Changing an antibody Fv against a Holdemanella CPCC domain protein

The target is a cysteine-rich CPCC domain-containing protein from Holdemanella, possibly just one domain of it: MCPVCGKYRFTGCGSFDICKFCGWEDDDLMEDNPDYSGGANDLSLNDFRKEYQKKIQENPNYKWIIEVDKKRK

The starting Fv, numbered sequentially along each chain (H: marks heavy-chain residues, L: light-chain residues, and target residues have no prefix): VH: QVQLVQSGAEVKKPGASVKVSCKASGYTFTNYAINWVRQAPGQGLEWMGLINPRSGVTNYAQKLQGRVTMTTDTSTSTAYMELRSLRSDDTAVYYCARRSRGKALDYWGQGTLVTVSS VL: DIQMTQSPSSLSASVGDRVTITCKASQNIRNYLGWYQQKPGKAPKRLIYSASKLDSGVPSRFSGSGSGTEFTLTISNLQPEDFATYYCQQYLVKPWTFGQGTKLEIK

The predicted pose of the binder on its target:
Amino acid sequence: MCPVCGKYRFTGCGSFDICKFCGWEDDDLMEDNPDYSGGANDLSLNDFRKEYQKKIQENPNYKWIIEVDKKRK
Amino acid sequence: QVQLVQSGAEVKKPGASVKVSCKASGYTFTNYAINWVRQAPGQGLEWMGLINPRSGVTNYAQKLQGRVTMTTDTSTSTAYMELRSLRSDDTAVYYCARRSRGKALDYWGQGTLVTVSS
Amino acid sequence: DIQMTQSPSSLSASVGDRVTITCKASQNIRNYLGWYQQKPGKAPKRLIYSASKLDSGVPSRFSGSGSGTEFTLTISNLQPEDFATYYCQQYLVKPWTFGQGTKLEIK
């Protein structure tokens, strides 16, 4: 299960699938080392969890795959 | 410096199998997925699948499911791709490539031509 | 599966020209897009990742833009070494897929 949102089942531990609900990439090194930021995700697992909670507070139906990048091109 | 060196060209008959090797150097092998991509002559690129050397987890393109096996030997930093029940339309150059962290494929092997002919 | 459609399939241009290659995804891939250059007999070489970020050692005459479903690769001041085939690739949803390629030929 996705360690951030708990809503998405990956195909295996460290599959490098990307959760369609929260955008976490399944990197087993980062999941075993929750403060490590050098893996597949820009944020560590712990920091990614904090940012996800902010998104959910703003919109309980938040789905990462639907959200467009808000920064200008 | 990161380097991926592949085994040499192969000629096979339909129905046979081929196993291509990809020896990695210059980085921590278990920290990056190894992807396999093939290219038929004069055609575009087709992603075949990946393996995570740390966990051993594999993901295969659905069209190849059942015919392909990807493995690694972490003691030699080598990835392998085996394609079984070869057909003439499996004739292609087969590449291994490393996935950079959260980015596209950054380092590629030199390619291995596999020719399948009767 | 996410289909990646490049346009044009081929084009001819002269040294010094500016060219643009377009890549369209069948679904929103945010910025999970790479651009690759491939010369005959060689492996692809990554030019751009995350839609717009230039790989180290790639000349600044290459640029990428776009997000969501539409992306462009722009090559300014074409050089002789830029005549190659270019591929876009999405890496958001498996199976990862490539565009069909754009062959850039010398006029």
């Amino acid at each position: 299960m996705c360690p951030v949102c708990g809503k998405y089942r990956f195909t295996g531990c460290g599959s490098f699938d990307i959760c369609k609900f929260c955008g976490w990439e399944d990197d087993d090194l980062m999941e075993d080392n929750p403060d490590y930021s050098g893996g597949a995700n820009d944020l560590s697992l712990n920091d990614f969890r904090k940012e996800y909670q902010k998104k959910i507070q703003e919109n309980p139906n938040y789905k990462w795959i639907i959200e467009v990048d808000k920064k200008r091109k | 410096q990161v380097q991926l060196v592949q085994s040499g060209a192969e000629v096979k008959k339909p129905g046979a199998s081929v196993k291509v090797s990809c020896k990695a150097s210059g980085y921590t092998f278990t920290n990056y997925a190894i992807n396999w991509v093939r290219q038929a002559p004069g055609q575009g690129l087709e992603w075949m699948g990946l393996i995570n050397p740390r966990s051993g987890v594999t993901n295969y393109a659905q069209k190849l499911q059942g015919r392909v096996t990807m493995t690694t030997d972490t003691s030699t930093s080598t990835a392998y791709m085996e394609l079984r029940s070869l057909r003439s339309d499996d004739t292609a150059v087969y590449y291994c490539a490393r996935r950079s962290r959260g980015k596209a494929l950054d380092y590629w092997g030199q390619g291995t031509l596999v020719t399948v002919s009767s | 599966d996410i289909q990646m459609t490049q346009s044009p399939s081929s084009l001819s241009a002269s040294v010094g020209d500016r060219v643009t290659i377009t890549c369209k995804a069948s679904q929103n891939i945010r910025n999970y897009l790479g651009w690759y250059q491939q010369k005959p007999g060689k492996a692809p070489k990554r030019l751009i990742y995350s839609a717009s970020k230039l790989d180290s050692g790639v000349p600044s005459r290459f640029s990428g833009s776009g997000s969501g479903t539409e992306f462009t690769l722009t090559i300014s001041n074409l050089q002789p070494e830029d005549f190659a085939t270019y591929y876009c690739q999405q890496y958001l949803v498996k199976p990862w897929t490539f565009g069909q390629g754009t062959k850039l030929e010398i006029k």

All structures and binding outcomes here are computed predictions, not measurements.

1. In CDR-H2, H:Val57 rests against the target loop at Gly12, Cys13 and Ser15. What happens with tyrosine in place of H:Val57? Result: The mutant is a better predicted binder than the starting design and becomes the current lead. Tyrosine hydrogen-bonds to Thr11 and lies across Thr11, Gly12, Gly14 and Ser15, while H:Ser55 settles against Cys13. Glycines leave the backbone exposed, which probably suits a flat ring with a polar tip.

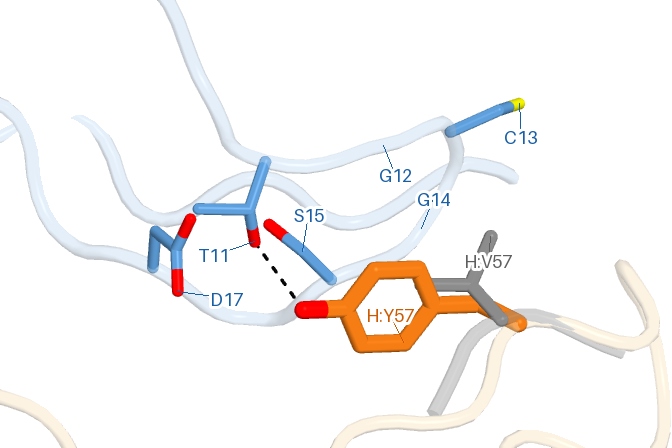
Tyrosine in place of H:Val57 near target Thr11 to Ser15, with the old side chain gray, the new one orange and the target's residues blue. Throughout, dashed lines are the polar contacts of just the one model drawn; some don't hold up in repeat predictions, and the text doesn't count them.

2. H:Asn31 only grazes Leu29, while H:Asn52 touches Phe16 and hydrogen-bonds to Asp28 and the Gly14 backbone. How does the design fare with tyrosine in place of H:Asn31 and lysine in place of H:Asn52? Result: Predicted binding is far weaker than for the current lead, which stays. No reliable pose emerges. A long lysine may not fit where the short amide links two stretches of the target, though the tyrosine could also be responsible.

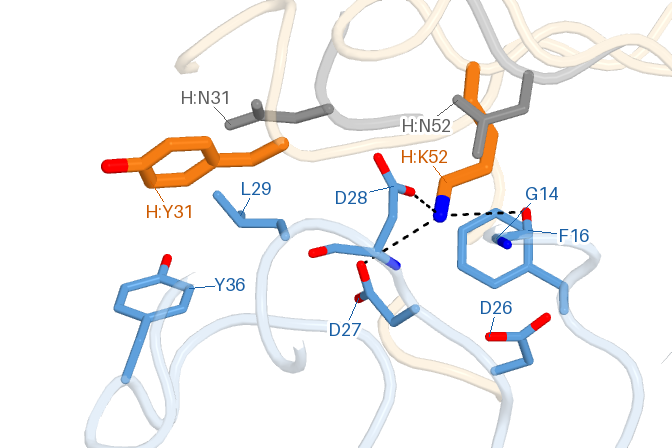
Tyrosine in place of H:Asn31 and lysine in place of H:Asn52, with target Gly14, Phe16, Asp28 and Leu29.

3. H:Ser55 touches Cys13 and hydrogen-bonds to its backbone. In CDR-H3, H:Arg101 lies along Gly38 to Ala40 and bonds to the Gly38 backbone. What about proline in place of H:Ser55 and leucine in place of H:Arg101? Result: Predicted affinity decreases, and both changes are dropped. Proline touches Asp28 instead, and leucine keeps only Gly39 and Ala40. Neither side chain can hydrogen-bond to exposed backbone, so either loss could explain the decline.

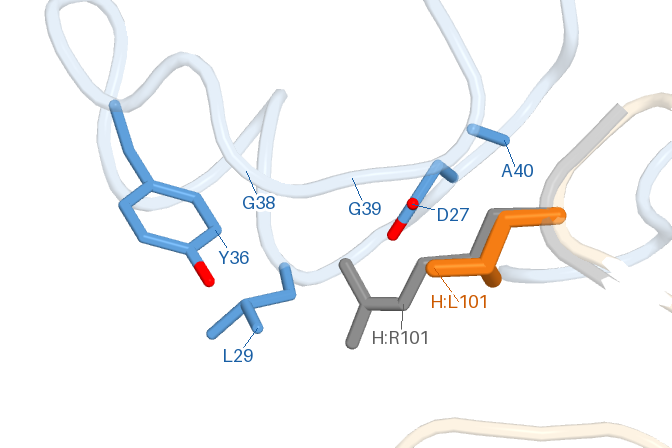
Leucine in place of H:Arg101, with target Gly38, Gly39 and Ala40.

4. H:Arg54 in CDR-H2 forms salt bridges with Asp28 and Asp32, bonds to the Asp28 backbone and leans on Asp28 and Leu29. What does histidine in place of H:Arg54 do? Result: This is a poorer predicted binder than the current lead. Histidine still touches Asp28 and Leu29 and hydrogen-bonds to Asp28, and L:Asn28 gains a bond to Asp69, but the salt bridges vanish. A shorter, mostly neutral side chain seems a poor match for this acidic helix.

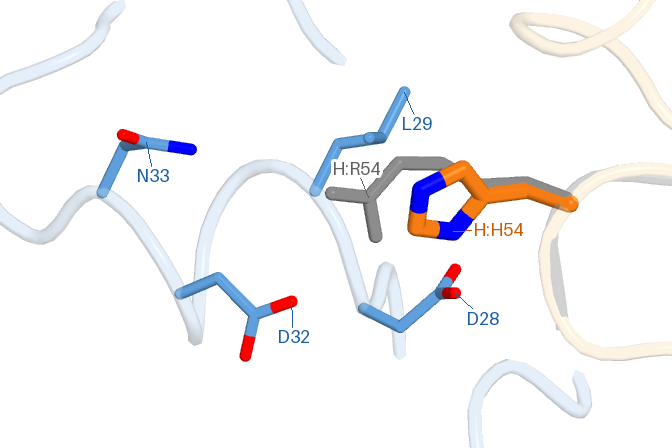
Histidine in place of H:Arg54, with target Asp28, Leu29 and Asp32.

5. H:Tyr57 covers the loop from Thr11 to Ser15 and hydrogen-bonds to Thr11. How does leucine in place of H:Tyr57 compare? Result: Predicted binding is weaker, so tyrosine stays. Leucine touches Gly12, Cys13 and Ser15, just as valine did, and does not bond to Thr11. Aliphatic bulk apparently cannot substitute for the ring and its hydroxyl.

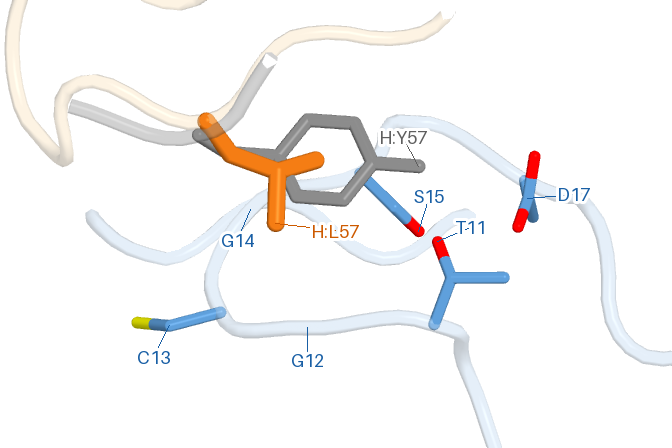
Leucine in place of H:Tyr57, with the target loop from Thr11 to Ser15.

6. H:Arg54 pairs with Asp28 and Asp32 and lies against Leu29. What follows from serine in place of H:Arg54? Result: Predicted affinity decreases sharply, and the current lead stands. The complex cannot be modelled with confidence. Serine has neither the charge to pair with the aspartates nor the length to cover Leu29, which may be why it fares even worse than histidine.

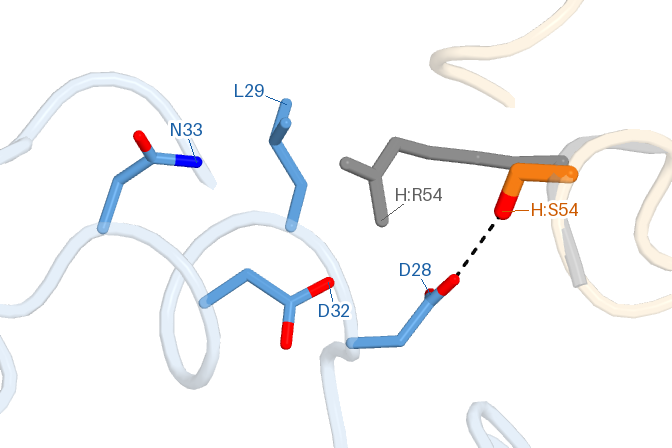
Serine in place of H:Arg54, with target Asp28, Leu29 and Asp32.

7. In CDR-L1, L:Arg30 rests on Trp64, and L:Tyr32 on both Ile18 and Trp64. What is the effect of lysine in place of L:Arg30 and phenylalanine in place of L:Tyr32? Result: The mutant is a poorer predicted binder and is set aside. Phenylalanine keeps the same partners, while lysine touches Trp64 and Ile65 and bonds to the Trp64 backbone. These contacts do not explain the decline, and neither change can be singled out.

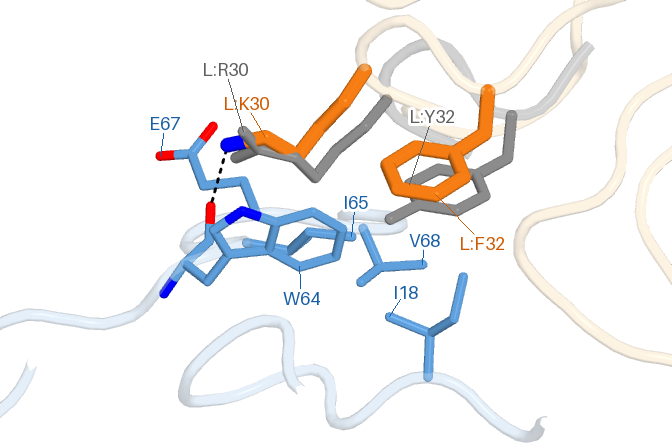
Lysine in place of L:Arg30 and phenylalanine in place of L:Tyr32, with target Ile18, Trp64 and Ile65.

8. H:Tyr57 spans Thr11 to Ser15, and L:Leu92 in CDR-L3 sits against Ile18 and Trp64. What happens with isoleucine in place of H:Tyr57 and tyrosine in place of L:Leu92? Result: Predicted binding is much weaker, and neither change is kept. There is no dependable pose to inspect. Isoleucine gives up the ring and hydroxyl, and the new tyrosine may crowd the hydrophobic patch, but their shares of the loss are unknown.

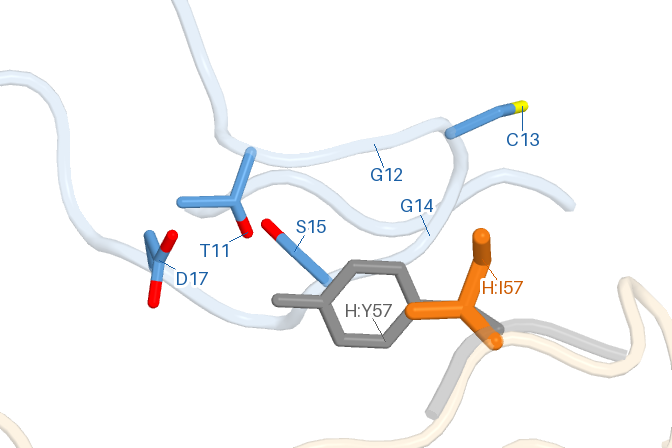
Isoleucine in place of H:Tyr57, with the target loop from Thr11 to Ser15.

9. H:Arg54 holds Asp28 and Asp32, while H:Arg101 bonds to the Gly38 backbone and reaches Ala40. What about tyrosine in place of H:Arg54 and lysine in place of H:Arg101? Result: Predicted affinity decreases, so both arginines remain. Tyrosine touches Asp28 and Leu29 and hydrogen-bonds to Asp32, but forms no salt bridge. Lysine touches Gly38 and Gly39 without the backbone bond, and H:Ser55 no longer packs against Cys13. Lost polar contacts at either site could be the cause.

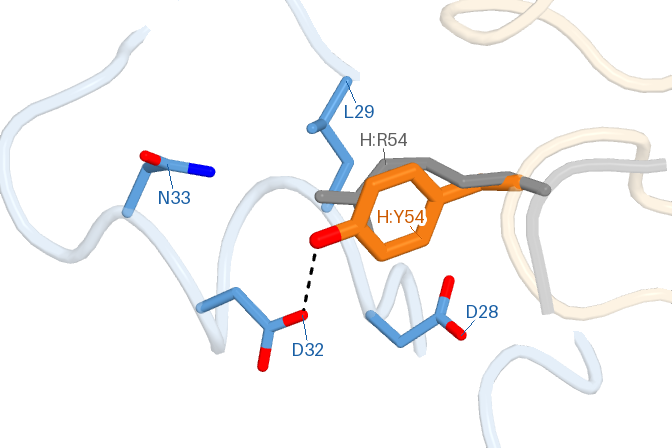
Tyrosine in place of H:Arg54, with target Asp28, Leu29 and Asp32.

10. The ring of L:Tyr32 lies against Ile18 and Trp64. What comes of alanine in place of L:Tyr32? Result: Predicted binding is weaker than for the current lead, which is retained. Alanine makes no lasting contact with the target. A methyl group is probably too small to cover these hydrophobic residues, and this single change suggests that the ring contributes.

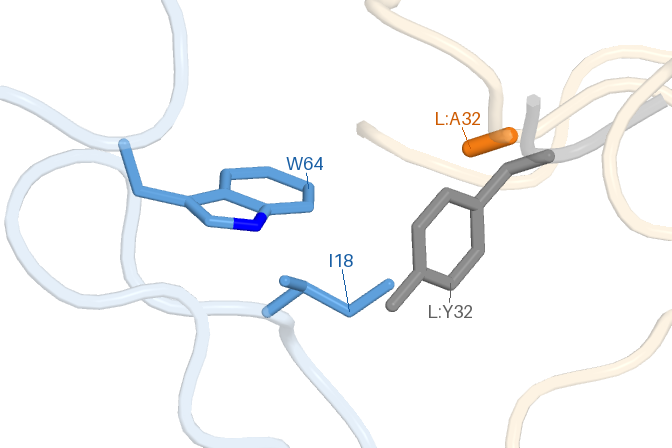
Alanine in place of L:Tyr32, with target Ile18 and Trp64.

11. H:Tyr57 bonds to Thr11 and covers its loop, and L:Arg30 leans on Trp64. How does the design do with valine in place of H:Tyr57 and lysine in place of L:Arg30? Result: It is a poorer predicted binder, and the current lead holds. Valine returns to Gly12, Cys13 and Ser15, H:Asn59 takes over the bond to Thr11, and H:Ser55 loses its packing on Cys13. Lysine still touches Trp64. Undoing the first mutant's change may be explanation enough, leaving the lysine's effect uncertain.

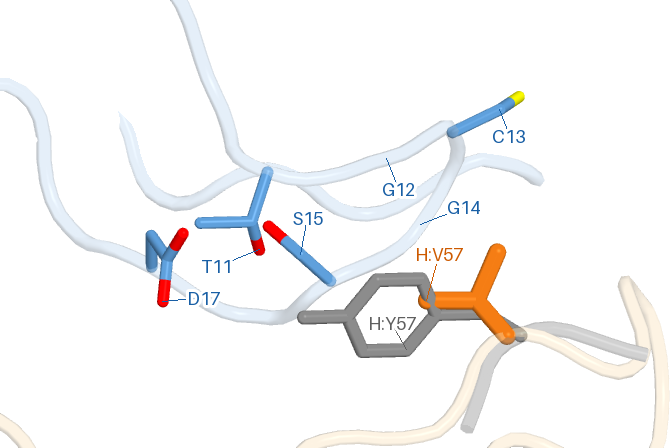
Valine in place of H:Tyr57, with the target loop from Thr11 to Ser15.

12. H:Arg99 in CDR-H3 forms a salt bridge with Glu25, on a target strand. What does serine in place of H:Arg99 do? Result: Predicted affinity is essentially unchanged, and the current lead keeps its arginine. Serine has no stable contact with the target, while H:Arg101 now touches Phe16. Either the salt bridge is worth little or the new packing offsets its loss.

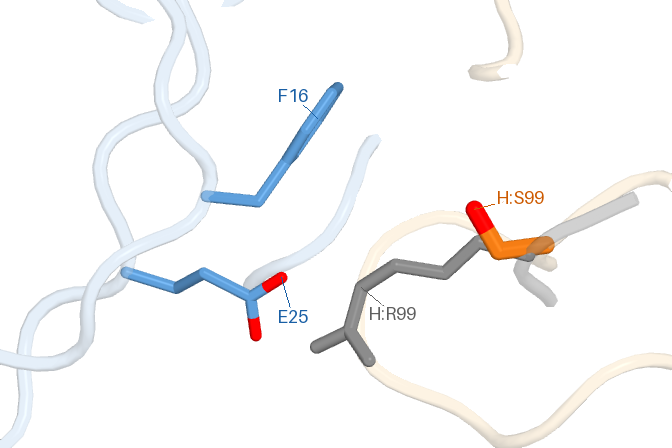
Serine in place of H:Arg99, with target Phe16 and Glu25.

13. H:Tyr57 lies over Thr11 to Ser15, and L:Lys94 in CDR-L3 pairs with Asp17 and bonds to the Ser15 backbone. What follows from asparagine in place of H:Tyr57 and isoleucine in place of L:Lys94? Result: Predicted binding is weaker, and the pair is discarded. Asparagine touches only Gly12, and isoleucine meets Asp17 with no salt bridge or backbone bond. Reduced loop coverage and a nonpolar group beside a carboxylate are both plausible costs.

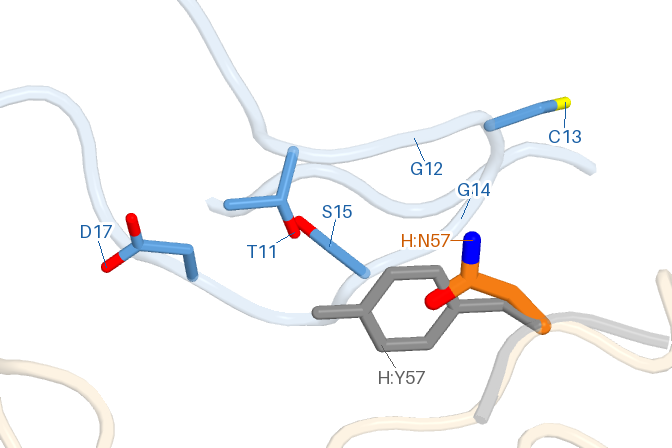
Asparagine in place of H:Tyr57, with target Thr11 to Ser15 and Asp17.

14. H:Asn52 links Gly14, Phe16 and Asp28, while L:Lys94 holds Ser15 and Asp17. What about serine in place of H:Asn52 and glutamine in place of L:Lys94? Result: The mutant is a far poorer predicted binder and goes no further. Its pose is too uncertain to read. Serine may be too short to span the asparagine's partners, and glutamine cannot form a salt bridge. Both mutants altering H:Asn52 fare badly, but each carries a second change.

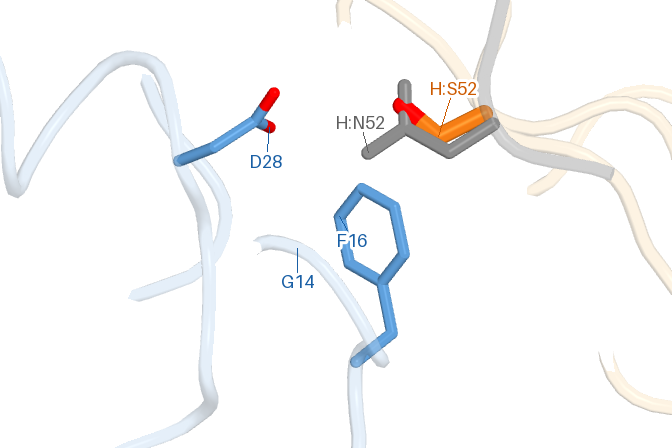
Serine in place of H:Asn52, with target Gly14, Phe16 and Asp28.

15. L:Arg30 rests on Trp64, near the acidic Glu67 and Asp69. What happens with tyrosine in place of L:Arg30? Result: Predicted affinity decreases, so arginine stays. Tyrosine leaves Trp64 for Ile65, Val68 and Asp69. L:Ser67 picks up Arg72, but L:Leu92 loses Ile18. The new contacts apparently do not repay the looser hold on Ile18 and Trp64, and losing the positive charge may also matter.

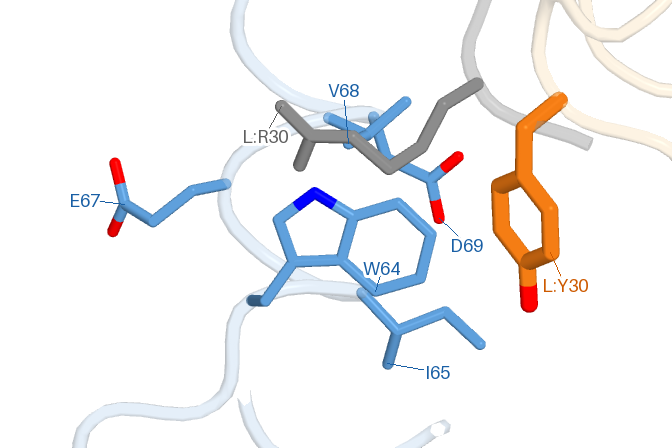
Tyrosine in place of L:Arg30, with target Trp64, Ile65, Val68 and Asp69.

16. In CDR-H1, H:Asn31 just brushes Leu29, and H:Ala33 sits against Phe16. What is the effect of lysine in place of H:Asn31 and glycine in place of H:Ala33? Result: Predicted binding is stronger, and this mutant becomes the current lead. Lysine lies against Leu29 and hydrogen-bonds to Tyr36, glycine hardly reaches Phe16, and L:Arg30 gains a salt bridge with Glu67. Lysine's long chain and charged tip plausibly suit this site, but glycine may also help by letting the loop adjust.

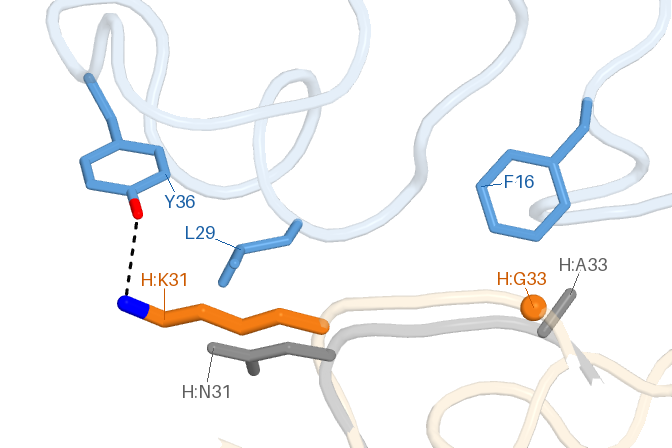
Lysine in place of H:Asn31 and glycine in place of H:Ala33, with target Phe16, Leu29 and Tyr36.

17. H:Arg54 touches Leu29 and pairs with Asp28 and Asp32, while L:Tyr91 in CDR-L3 only skims Ile18. How do lysine in place of H:Arg54 and phenylalanine in place of L:Tyr91 fare? Result: Predicted affinity decreases relative to the new current lead, and neither is adopted. Lysine keeps the packing and salt bridges, and phenylalanine still skims Ile18. L:Trp96 gains contact with Phe16, while L:Arg30 loses its bridge to Glu67. Arginine's broad tip may fit the aspartates better, but the contacts offer no clear explanation.

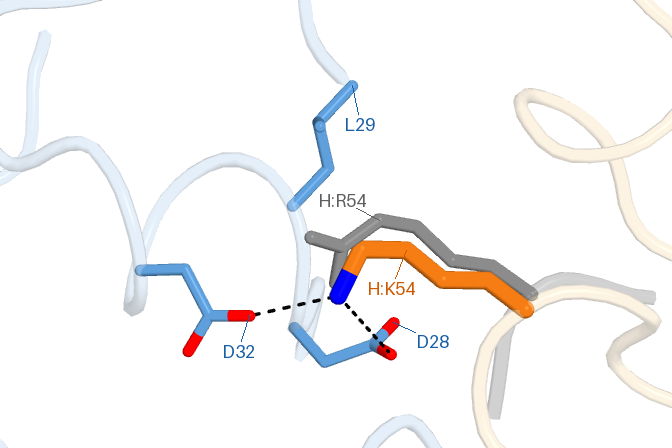
Lysine in place of H:Arg54, with target Asp28, Leu29 and Asp32.

18. Neither H:Tyr32 in CDR-H1 nor L:Trp96 in CDR-L3 touches the target consistently. What comes of methionine in place of H:Tyr32 and tyrosine in place of L:Trp96? Result: The mutant is a better predicted binder and takes over as the current lead. Methionine makes no lasting target contact, tyrosine only brushes Phe16, and the bridge from L:Arg30 to Glu67 is lost. The contacts do not account for the gain, which might come from how either change supports the loops.

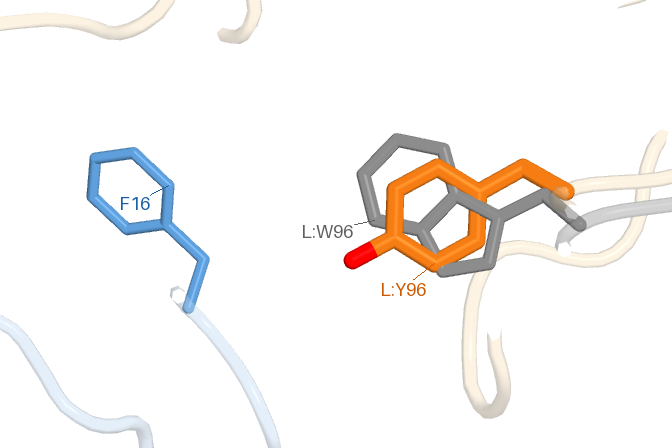
Tyrosine in place of L:Trp96, with target Phe16.

The best design overall carries H:Lys31, H:Met32, H:Gly33, H:Tyr57 and L:Tyr96. It is a far better predicted binder than the starting Fv, with a confidently modelled interface.

Its sequence is: VH: QVQLVQSGAEVKKPGASVKVSCKASGYTFTKMGINWVRQAPGQGLEWMGLINPRSGYTNYAQKLQGRVTMTTDTSTSTAYMELRSLRSDDTAVYYCARRSRGKALDYWGQGTLVTVSS VL: DIQMTQSPSSLSASVGDRVTITCKASQNIRNYLGWYQQKPGKAPKRLIYSASKLDSGVPSRFSGSGSGTEFTLTISNLQPEDFATYYCQQYLVKPYTFGQGTKLEIK

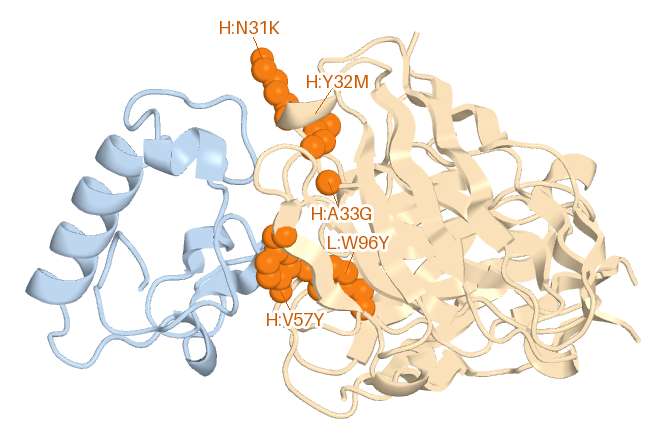
The whole final complex, with the target pale blue, the binder pale orange and the side chains that differ from the start as orange spheres.

What does this target want from a binder? The predictions favor positive charge facing its acidic residues, hydrogen bonds to its exposed backbone and good cover for Ile18 and Trp64. The clearest preferences lie in CDR-H2: arginine at H:54 for Asp28 and Asp32, and tyrosine at H:57 for the loop from Thr11 to Ser15. At the hydrophobic patch, they favor a ring at L:32 and arginine at L:30.

Paired changes give less certain support for keeping H:Asn52, H:Ser55, H:Arg101 and L:Lys94 as polar partners, and L:Leu92 as compact hydrophobic packing. H:Lys31 with H:Gly33, and H:Met32 with L:Tyr96, are favored only as pairs. The salt bridge from H:Arg99 to Glu25 appears dispensable, and that from H:Lys103 to Asp42 in the final model is untested.

The predictions argue against small or neutral side chains at H:54, aliphatic ones at H:57, alanine at L:32 and tyrosine at L:30. Even lysine for arginine deserves caution, since every mutant containing that swap is a poorer predicted binder, although none isolates it.